Biochemist: This site on a HEPN domain-containing protein from Gammaproteobacteria mixes acidic and basic side chains with aromatic rings and exposed backbone. How can a 63-residue minibinder satisfy them all?

Target: MKLDFRHPPLYHFKKQIRRLRVIEQIKNDVKKDDADKYGYKNAVMNQFFIVQLVALWQAHIEYLITFNFDDPLNRYPQLKSTFSNQKEYKRALNSFGTPGENGINRLVDRVFNITKIMSEVRAGELSNHDTLQTLKEILKCRHEVAHTGRCHSVKLDDQLIRDYRTFILNLADSFDSEIYSKLYSSEG

Starting binder: SVKLSKPKRARLRGVARWALREYPTKEEARAFFLDYLGDPNSPYNQAVAEEMMKMYDEIKAAS

Co-folded model of the target and the binder:
Amino acid sequence: MKLDFRHPPLYHFKKQIRRLRVIEQIKNDVKKDDADKYGYKNAVMNQFFIVQLVALWQAHIEYLITFNFDDPLNRYPQLKSTFSNQKEYKRALNSFGTPGENGINRLVDRVFNITKIMSEVRAGELSNHDTLQTLKEILKCRHEVAHTGRCHSVKLDDQLIRDYRTFILNLADSFDSEIYSKLYSSEG
Amino acid sequence: SVKLSKPKRARLRGVARWALREYPTKEEARAFFLDYLGDPNSPYNQAVAEEMMKMYDEIKAAS
């Protein structure tokens, strides 16, 4: 995938998240056409939503890493001595999967030598602890949907998927800010 | 003035520095900041965009 050097990563992510509105439009169409089966169909659409939300979050992390590592016009070339080499960078990306606390910490540490980046993130007004617990909840739900076809750990209703979407946007805002601060703010 | 955490202020300054390369006029940069922030009708986003315009001007003056 070609990097978009005109737009910072979070700008791109917000546009991708807006595409999830198609799911909401489909739910509204189903409600108008088949009220009797709306509950079942709506529940299925909420499960598609959580899978897509996690996939977009994972892709955003990969893009943020790639943007700051592969950028041929790196604004701070003096920082390259603290980054991993190309071989370790590619291995780190190839082994990255579930976008949870441990996986993200490992990826960022291997690529940028930043320890425990996820200990710094706070989604909106949430504490770090509550931020990490909410992310764990989302990932557990996605895992259950992928393996059993249904989320069993929480009731995945319309309000919860809206809250999860807002949470992921707030998490990405915090994550990108913390990464940027660790990489560049000491350059003053 | 809007309140921004240290990490977020650092990132938004980075976005403003990026915008200076891509959008040489203040009008274009402001439009980009509002689009980047999402809802241009949000008073909070308008205040953040104004803060980013101050960063844009500061960076331009130092270059």
């Amino acid at each position: 995938m070609k990097l978009d050097f005109r737009h910072p990563p979070l700008y791109h992510f917000k546009k991708q998240i807006r595409r999830l509105r198609v799911i909401e439009q489909i739910k509204n169409d189903v409600k108008k056409d088949d009220a009797d089966k709306y509950g079942y169909k709506n529940a299925v659409m909420n499960q598609f939503f959580i899978v897509q939300l996690v996939a977009l979050w994972q892709a955003h992390i990969e893009y943020l890493i790639t943007f700051n590592f592969d950028d041929p016009l790196n604004r701070y070339p003096q920082l390259k001595s603290t980054f991993s080499n190309q071989k370790e960078y590619k291995r780190a990306l190839n082994s990255f999967g579930t976008p949870g606390e441990n996986g993200i910490n490992r990826l960022v540490d291997r690529v940028f030598n930043i320890t425990k980046i996820m200990s710094e993130v706070r989604a909106g007004e949430l504490s770090n602890h509550d931020t990490l617990q909410t992310l764990k909840e989302i990932l557990k739900c996605r895992h259950e949907v992928a393996h059993t076809g249904r989320c069993h750990s929480v009731k995945l209703d319309d309000q919860l998927i809206r809250d999860y979407r807002t949470f992921i946007l707030n998490l990405a805002d915090s994550f990108d800010s913390e990464i940027y601060s660790k990489l560049y703010s000491s350059e003053g | 003035s809007v309140k921004l955490s240290k990490p977020k202020r650092a990132r938004l300054r980075g976005v403003a520095r990026w915008a200076l390369r891509e959008y040489p006029t203040k009008e274009e940069a402001r439009a980009f900041f509002l689009d980047y922030l999402g809802d241009p009708n949000s008073p909070y986003n308008q205040a953040v965009a104004e803060e980013m315009m101050k960063m844009y001007d500061e960076i331009k003056a130092a270059s």

Structural biologist: The structures here are modelled, so every effect on binding is a prediction. The binder's first helix lies against the target's helical stretch from D173 to S181 and its loop around P8, while the second meets target Y11 and K14. Each variant is compared with the reference, the best design so far.

Biochemist: In the first helix, R11 salt-bridges to target D173, hydrogen-bonds to S177 and packs against D176 and Y180. In the second, D35 hydrogen-bonds to target Y11 and L37 grazes K14. Does R11T+D35S+L37F gain or lose affinity?

Structural biologist: It is predicted to lose a great deal, with no reliable pose. Threonine lacks arginine's reach and charge, a plausible cause, though three residues change together.

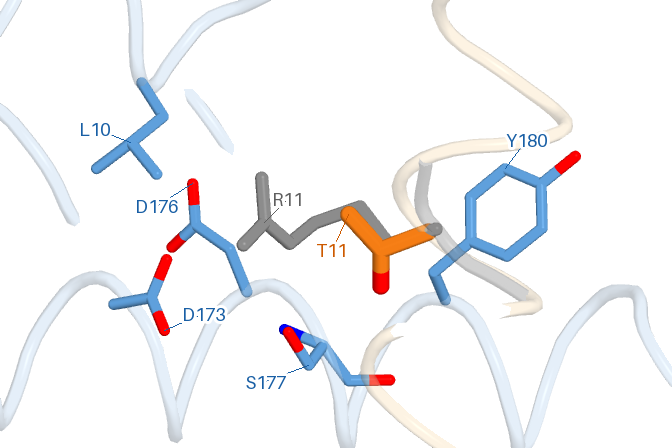
R11T overlaid on the reference pose near target D173, S177 and Y180, with the old side chain gray, the new one orange and target residues blue. Only one of the repeated predictions is pictured each time, with dashes for its possible hydrogen bonds; the description keeps to bonds found in a majority of the models.

Biochemist: W18 hydrogen-bonds to the target's R6 backbone and packs against F5, P8 and F67. Y23 brushes target R6 and H7; Y36 contacts P8, L10, Y11 and K14. Characterise the outcome of W18F+Y23F+Y36F.

Structural biologist: Severely impaired binding is predicted, with no settled placement. Each ring loses a polar group, and the missing indole NH at 18 may matter most.

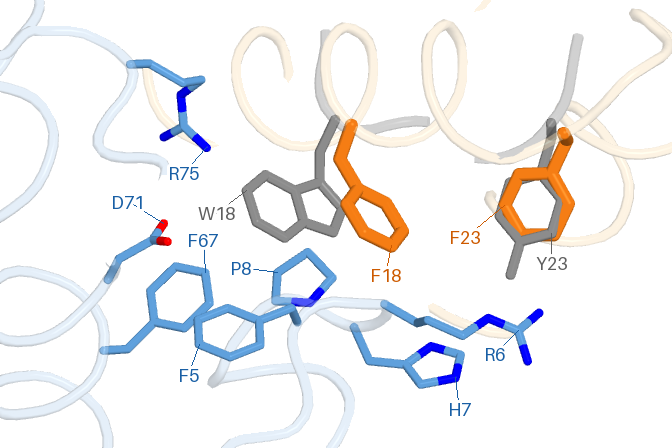
W18F and Y23F overlaid near target F5, R6, H7 and P8.

Biochemist: K8 pairs with target D173, F32 rests on P8 and Y11, and D35 bonds to Y11. Is K8R+F32L+D35E likely to strengthen binding?

Structural biologist: No, it probably weakens it greatly, and the pose becomes uncertain. The charges survive, so altered reach or the lost aromatic face could be responsible.

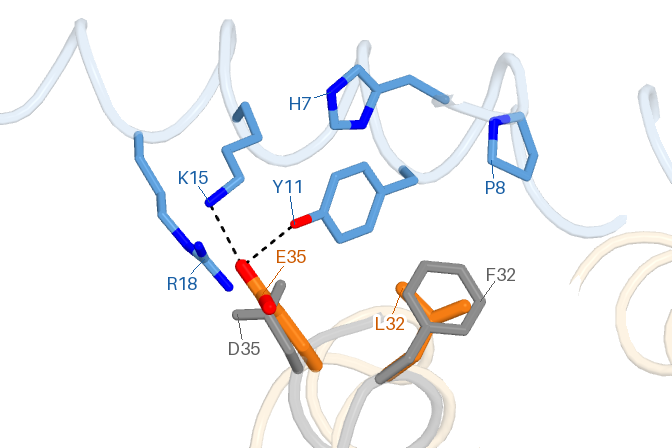
D35E and F32L near target P8, Y11 and K15.

Biochemist: P7 packs against target S177, E178 and S181, K8 has that D173 bridge, and loop residue P24 makes no lasting contact. Does P7A+K8E+P24K gain or lose affinity?

Structural biologist: It gains predicted affinity and becomes the reference. A7 loses S181, E8 faces the like-charged D173, and K24 stays uninvolved. Elsewhere, binder A10, R11 and R17 pick up target S181, L10 and Y76 respectively, while W18 loses F5 and Y36 loses its backbone hydrogen bond to K14. These mixed changes do not readily explain the gain.

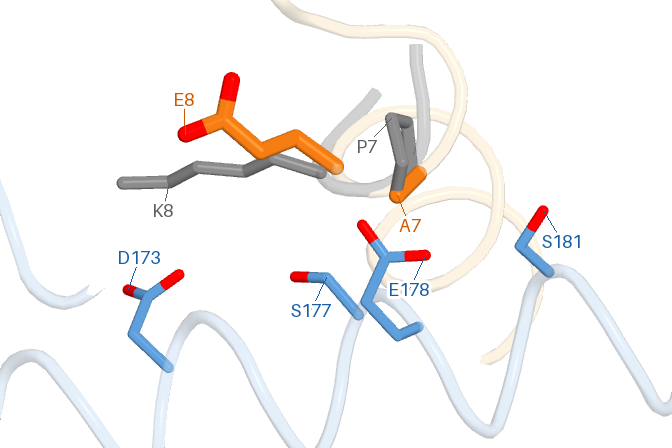
P7A and K8E near target D173, S177, E178 and S181.

Biochemist: R11 still bonds to target D173 and S177, while E22 now has no consistent partner. How would you characterise R11T+E22M?

Structural biologist: Binding is predicted to be much poorer, with no dependable pose. Since E22 contributes little contact, suspicion falls on losing the arginine.

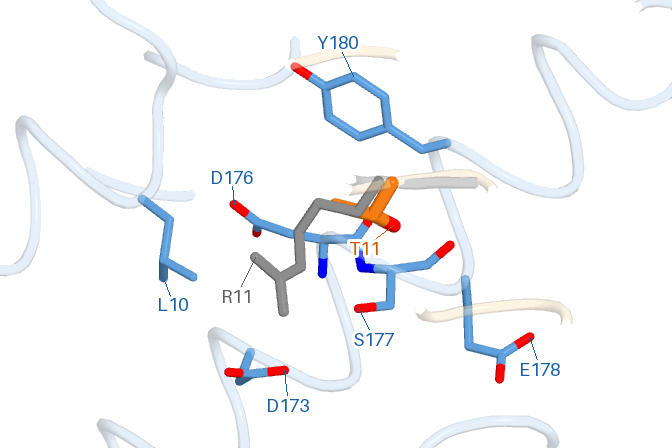
R11T overlaid near target L10, D173, S177 and Y180.

Biochemist: A7 sits against target S177 and E178, and R21 just reaches N74. Is A7N+R21L likely to strengthen binding?

Structural biologist: No, a large loss is expected, and the model cannot place it confidently. Asparagine may fit poorly at 7, or leucine may suit the polar N74 badly.

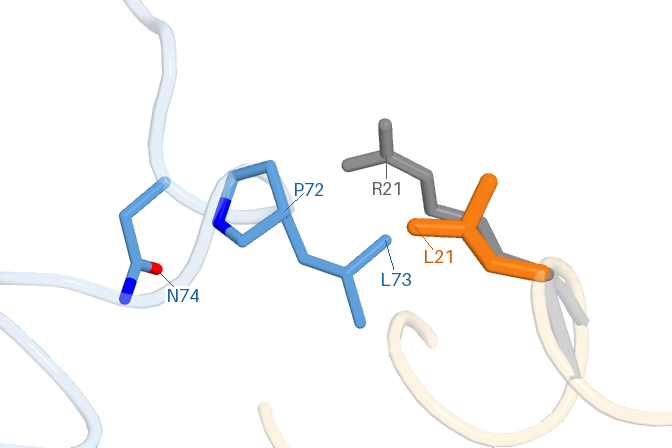
R21L overlaid near target P72, L73 and N74.

Biochemist: A7 and R11 both touch target S177, while F32 covers H7, P8 and Y11. Tell me whether A7E+R11G+F32H gains or loses affinity.

Structural biologist: It loses heavily in the prediction, leaving the pose unresolved. Glycine removes the arginine side chain and can loosen a helix, while glutamate might repel target E178.

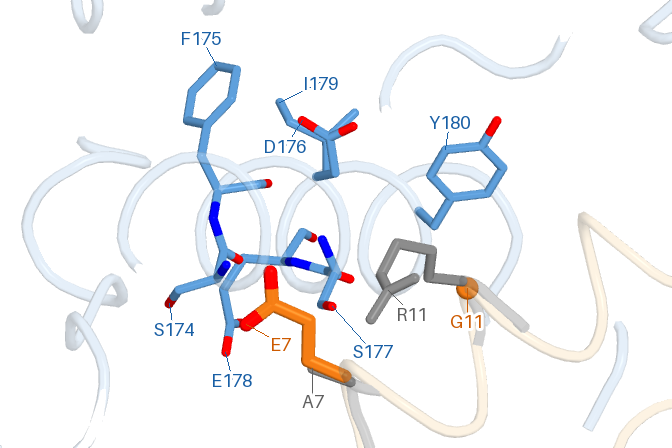
R11G and A7E overlaid near target D176, S177, E178 and Y180.

Biochemist: R17 lies against target Y76 and pairs with E187; Y36 packs against L10 and Y11. Characterise R17M+Y36V.

Structural biologist: Sharply impaired binding is predicted, without a credible pose. Methionine cannot form the salt bridge, and valine is short and a weak helix former; either could contribute.

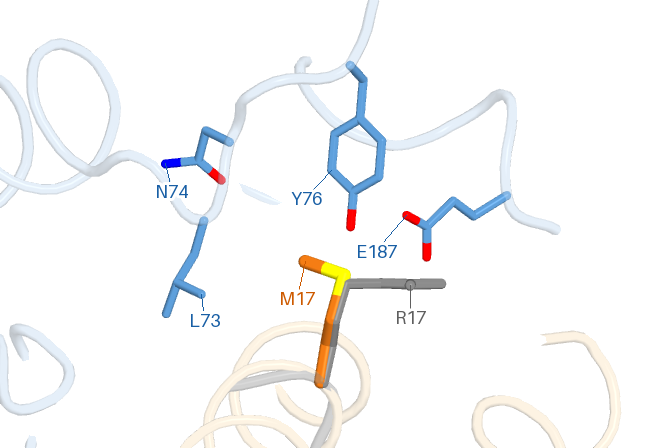
R17M overlaid near target Y76 and E187.

Biochemist: A10 nestles against target Y180 and S181, R11 bridges to D173, and W18 bonds to the R6 backbone. Is A10R+R11T+W18F likely to strengthen binding?

Structural biologist: No, it probably weakens it drastically, and no clear pose emerges. An arginine at 10 apparently cannot make up for the other losses, and may itself be too bulky.

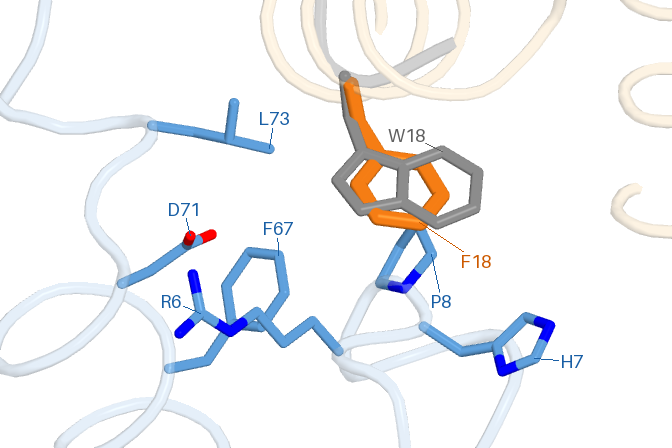
W18F overlaid near target R6, H7, P8 and F67.

Biochemist: R17 pairs with target E187, R21 skims N74, and F32 covers P8 and Y11. Does R17K+R21K+F32W gain or lose affinity?

Structural biologist: Predicted affinity falls steeply, and the placement is doubtful. Lysine keeps the charge but offers fewer hydrogen bonds, and tryptophan may crowd the surface that phenylalanine fits.

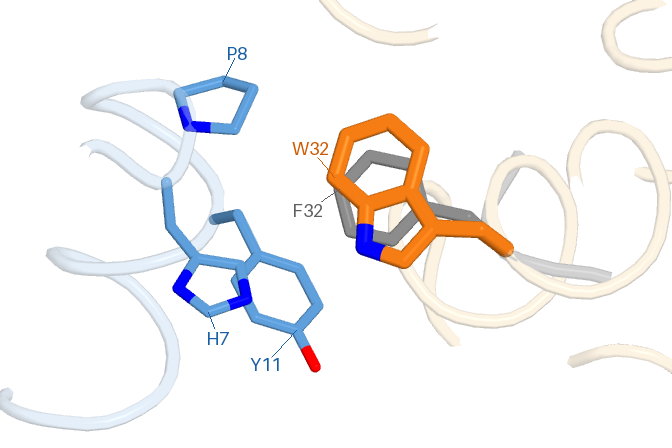
F32W overlaid near target H7, P8 and Y11.

Biochemist: R11 packs against target L10 and Y180 besides making polar bonds, while L37 has no persistent contact. What is the outcome of R11M+L37V?

Structural biologist: Greatly impaired binding is expected, with no trustworthy pose. Methionine retains much of the length, which suggests that arginine's charged tip matters, although valine could also disturb the second helix.

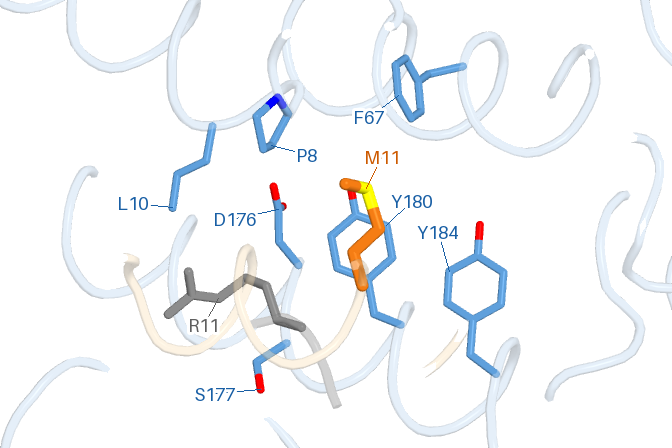
R11M near target L10, D176, S177 and Y180.

Biochemist: R11 bonds to target D173 and S177, and W18 to the R6 backbone. Is R11S+W18E likely to strengthen binding?

Structural biologist: No, it is probably far weaker, with no convincing arrangement. Serine seems too short to replace arginine, and glutamate offers no ring to cover target P8 and F67.

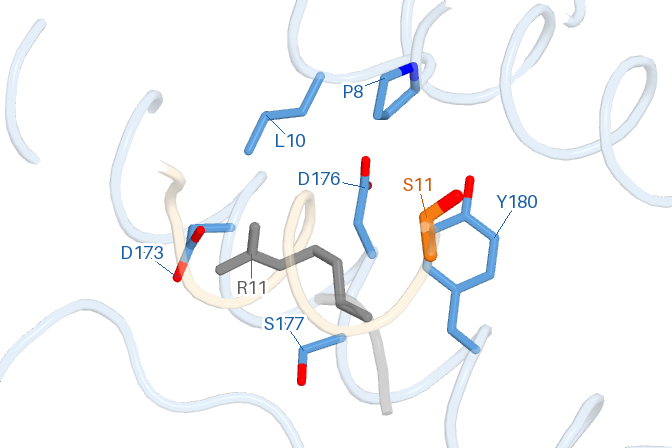
R11S near target D173, S177 and Y180.

Biochemist: A7 touches target S177 and E178, while W18 and F32 share H7 and P8. Does A7L+W18F+F32W gain or lose affinity?

Structural biologist: The predicted loss is large and the pose ambiguous. Exchanging the rings removes the hydrogen-bond donor at 18 and adds bulk at 32, though leucine could contribute too.

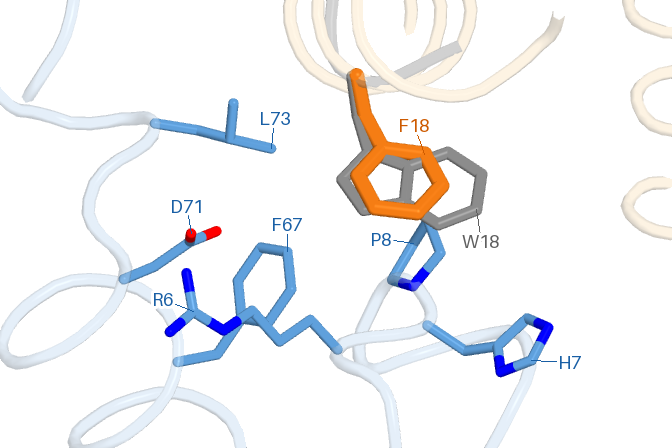
W18F overlaid near target R6, H7, P8 and F67.

Biochemist: A7 contacts target S177 and E178, and G14 hardly reaches Y180. Characterise A7P+G14A.

Structural biologist: Improved binding is predicted, and this becomes the reference. The restored proline regains target S181, and A14 packs against Y180. Alanine probably fills a small gap and steadies the helix, but the two contributions cannot be separated.

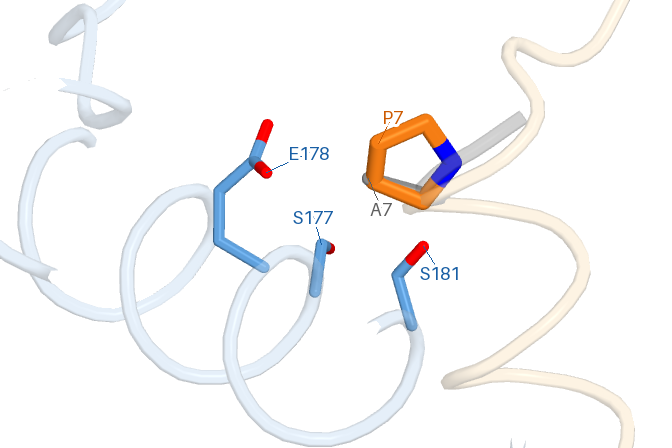
A7P near target S177, E178 and S181.

Biochemist: E8 sits near target D173, L12 has no regular target contact, and Y36 packs against L10 and Y11. Is E8K+L12F+Y36D likely to strengthen binding?

Structural biologist: Yes, likely, and all three carry into the new reference. K8 restores the D173 bridge, while F12 makes no lasting contact. D36 keeps target Y11 and gains a salt bridge and backbone hydrogen bond to K14, and binder D35 now pairs with K15. Better charge matching is the likely reason, and could explain why aspartate is accepted where the valine and phenylalanine variants fared badly.

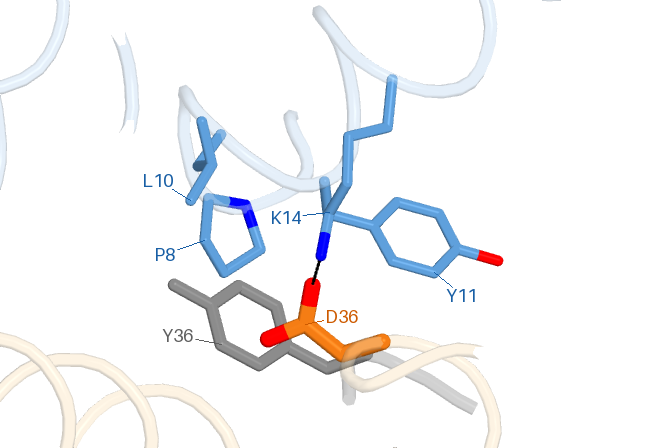
Y36D near target L10, Y11 and K14.

Biochemist: A10 packs against target Y180 and S181. R21 now lies against L73 and hydrogen-bonds to its backbone and to N74. Does A10P+R21T gain or lose affinity?

Structural biologist: It is predicted to lose a lot, with no well-defined pose. Proline may distort the helix here, and threonine is probably too short for that loop.

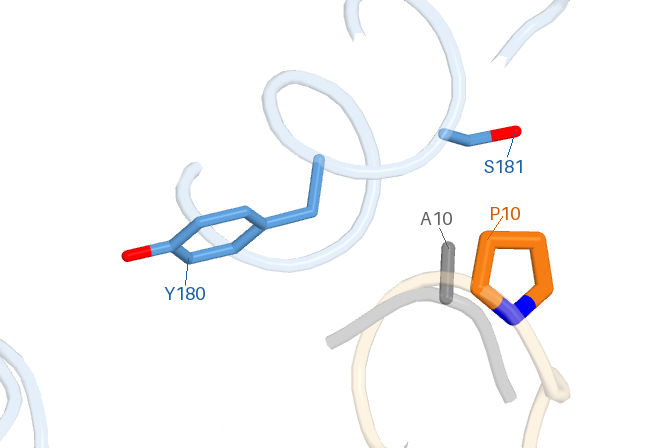
A10P overlaid near target Y180 and S181.

Biochemist: Which design is best overall?

Structural biologist: The reference carrying L12F+G14A+P24K+Y36D relative to the start, with P7 and K8 restored. Its modelled interface is confident, and its predicted binding is far better than the starting design's.

Final binder: SVKLSKPKRARFRAVARWALREYKTKEEARAFFLDDLGDPNSPYNQAVAEEMMKMYDEIKAAS

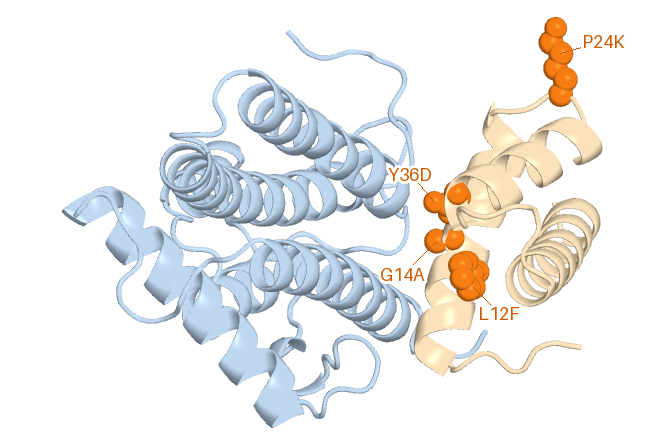
The final complex, with the target pale blue, the binder pale orange and side chains that differ from the start as orange spheres.

Biochemist: What does this target want from a binder?

Structural biologist: The predictions favor arginine at 11, reaching target D173 and S177, tryptophan at 18 for the R6 backbone and P8, and phenylalanine at 32 over P8 and Y11. Compact residues at 7, 10 and 14 suit the target helix around S177 and Y180. Aspartates at 35 and 36 complement target K15 and K14, arginine at 21 reaches L73 and N74, and lysine at 8 pairs with D173, although glutamate is tolerated there.

They disfavor shortening or neutralising R11, replacing W18 or F32, and putting proline or bulk at 10. Every variant combines substitutions, so each of these preferences remains an inference.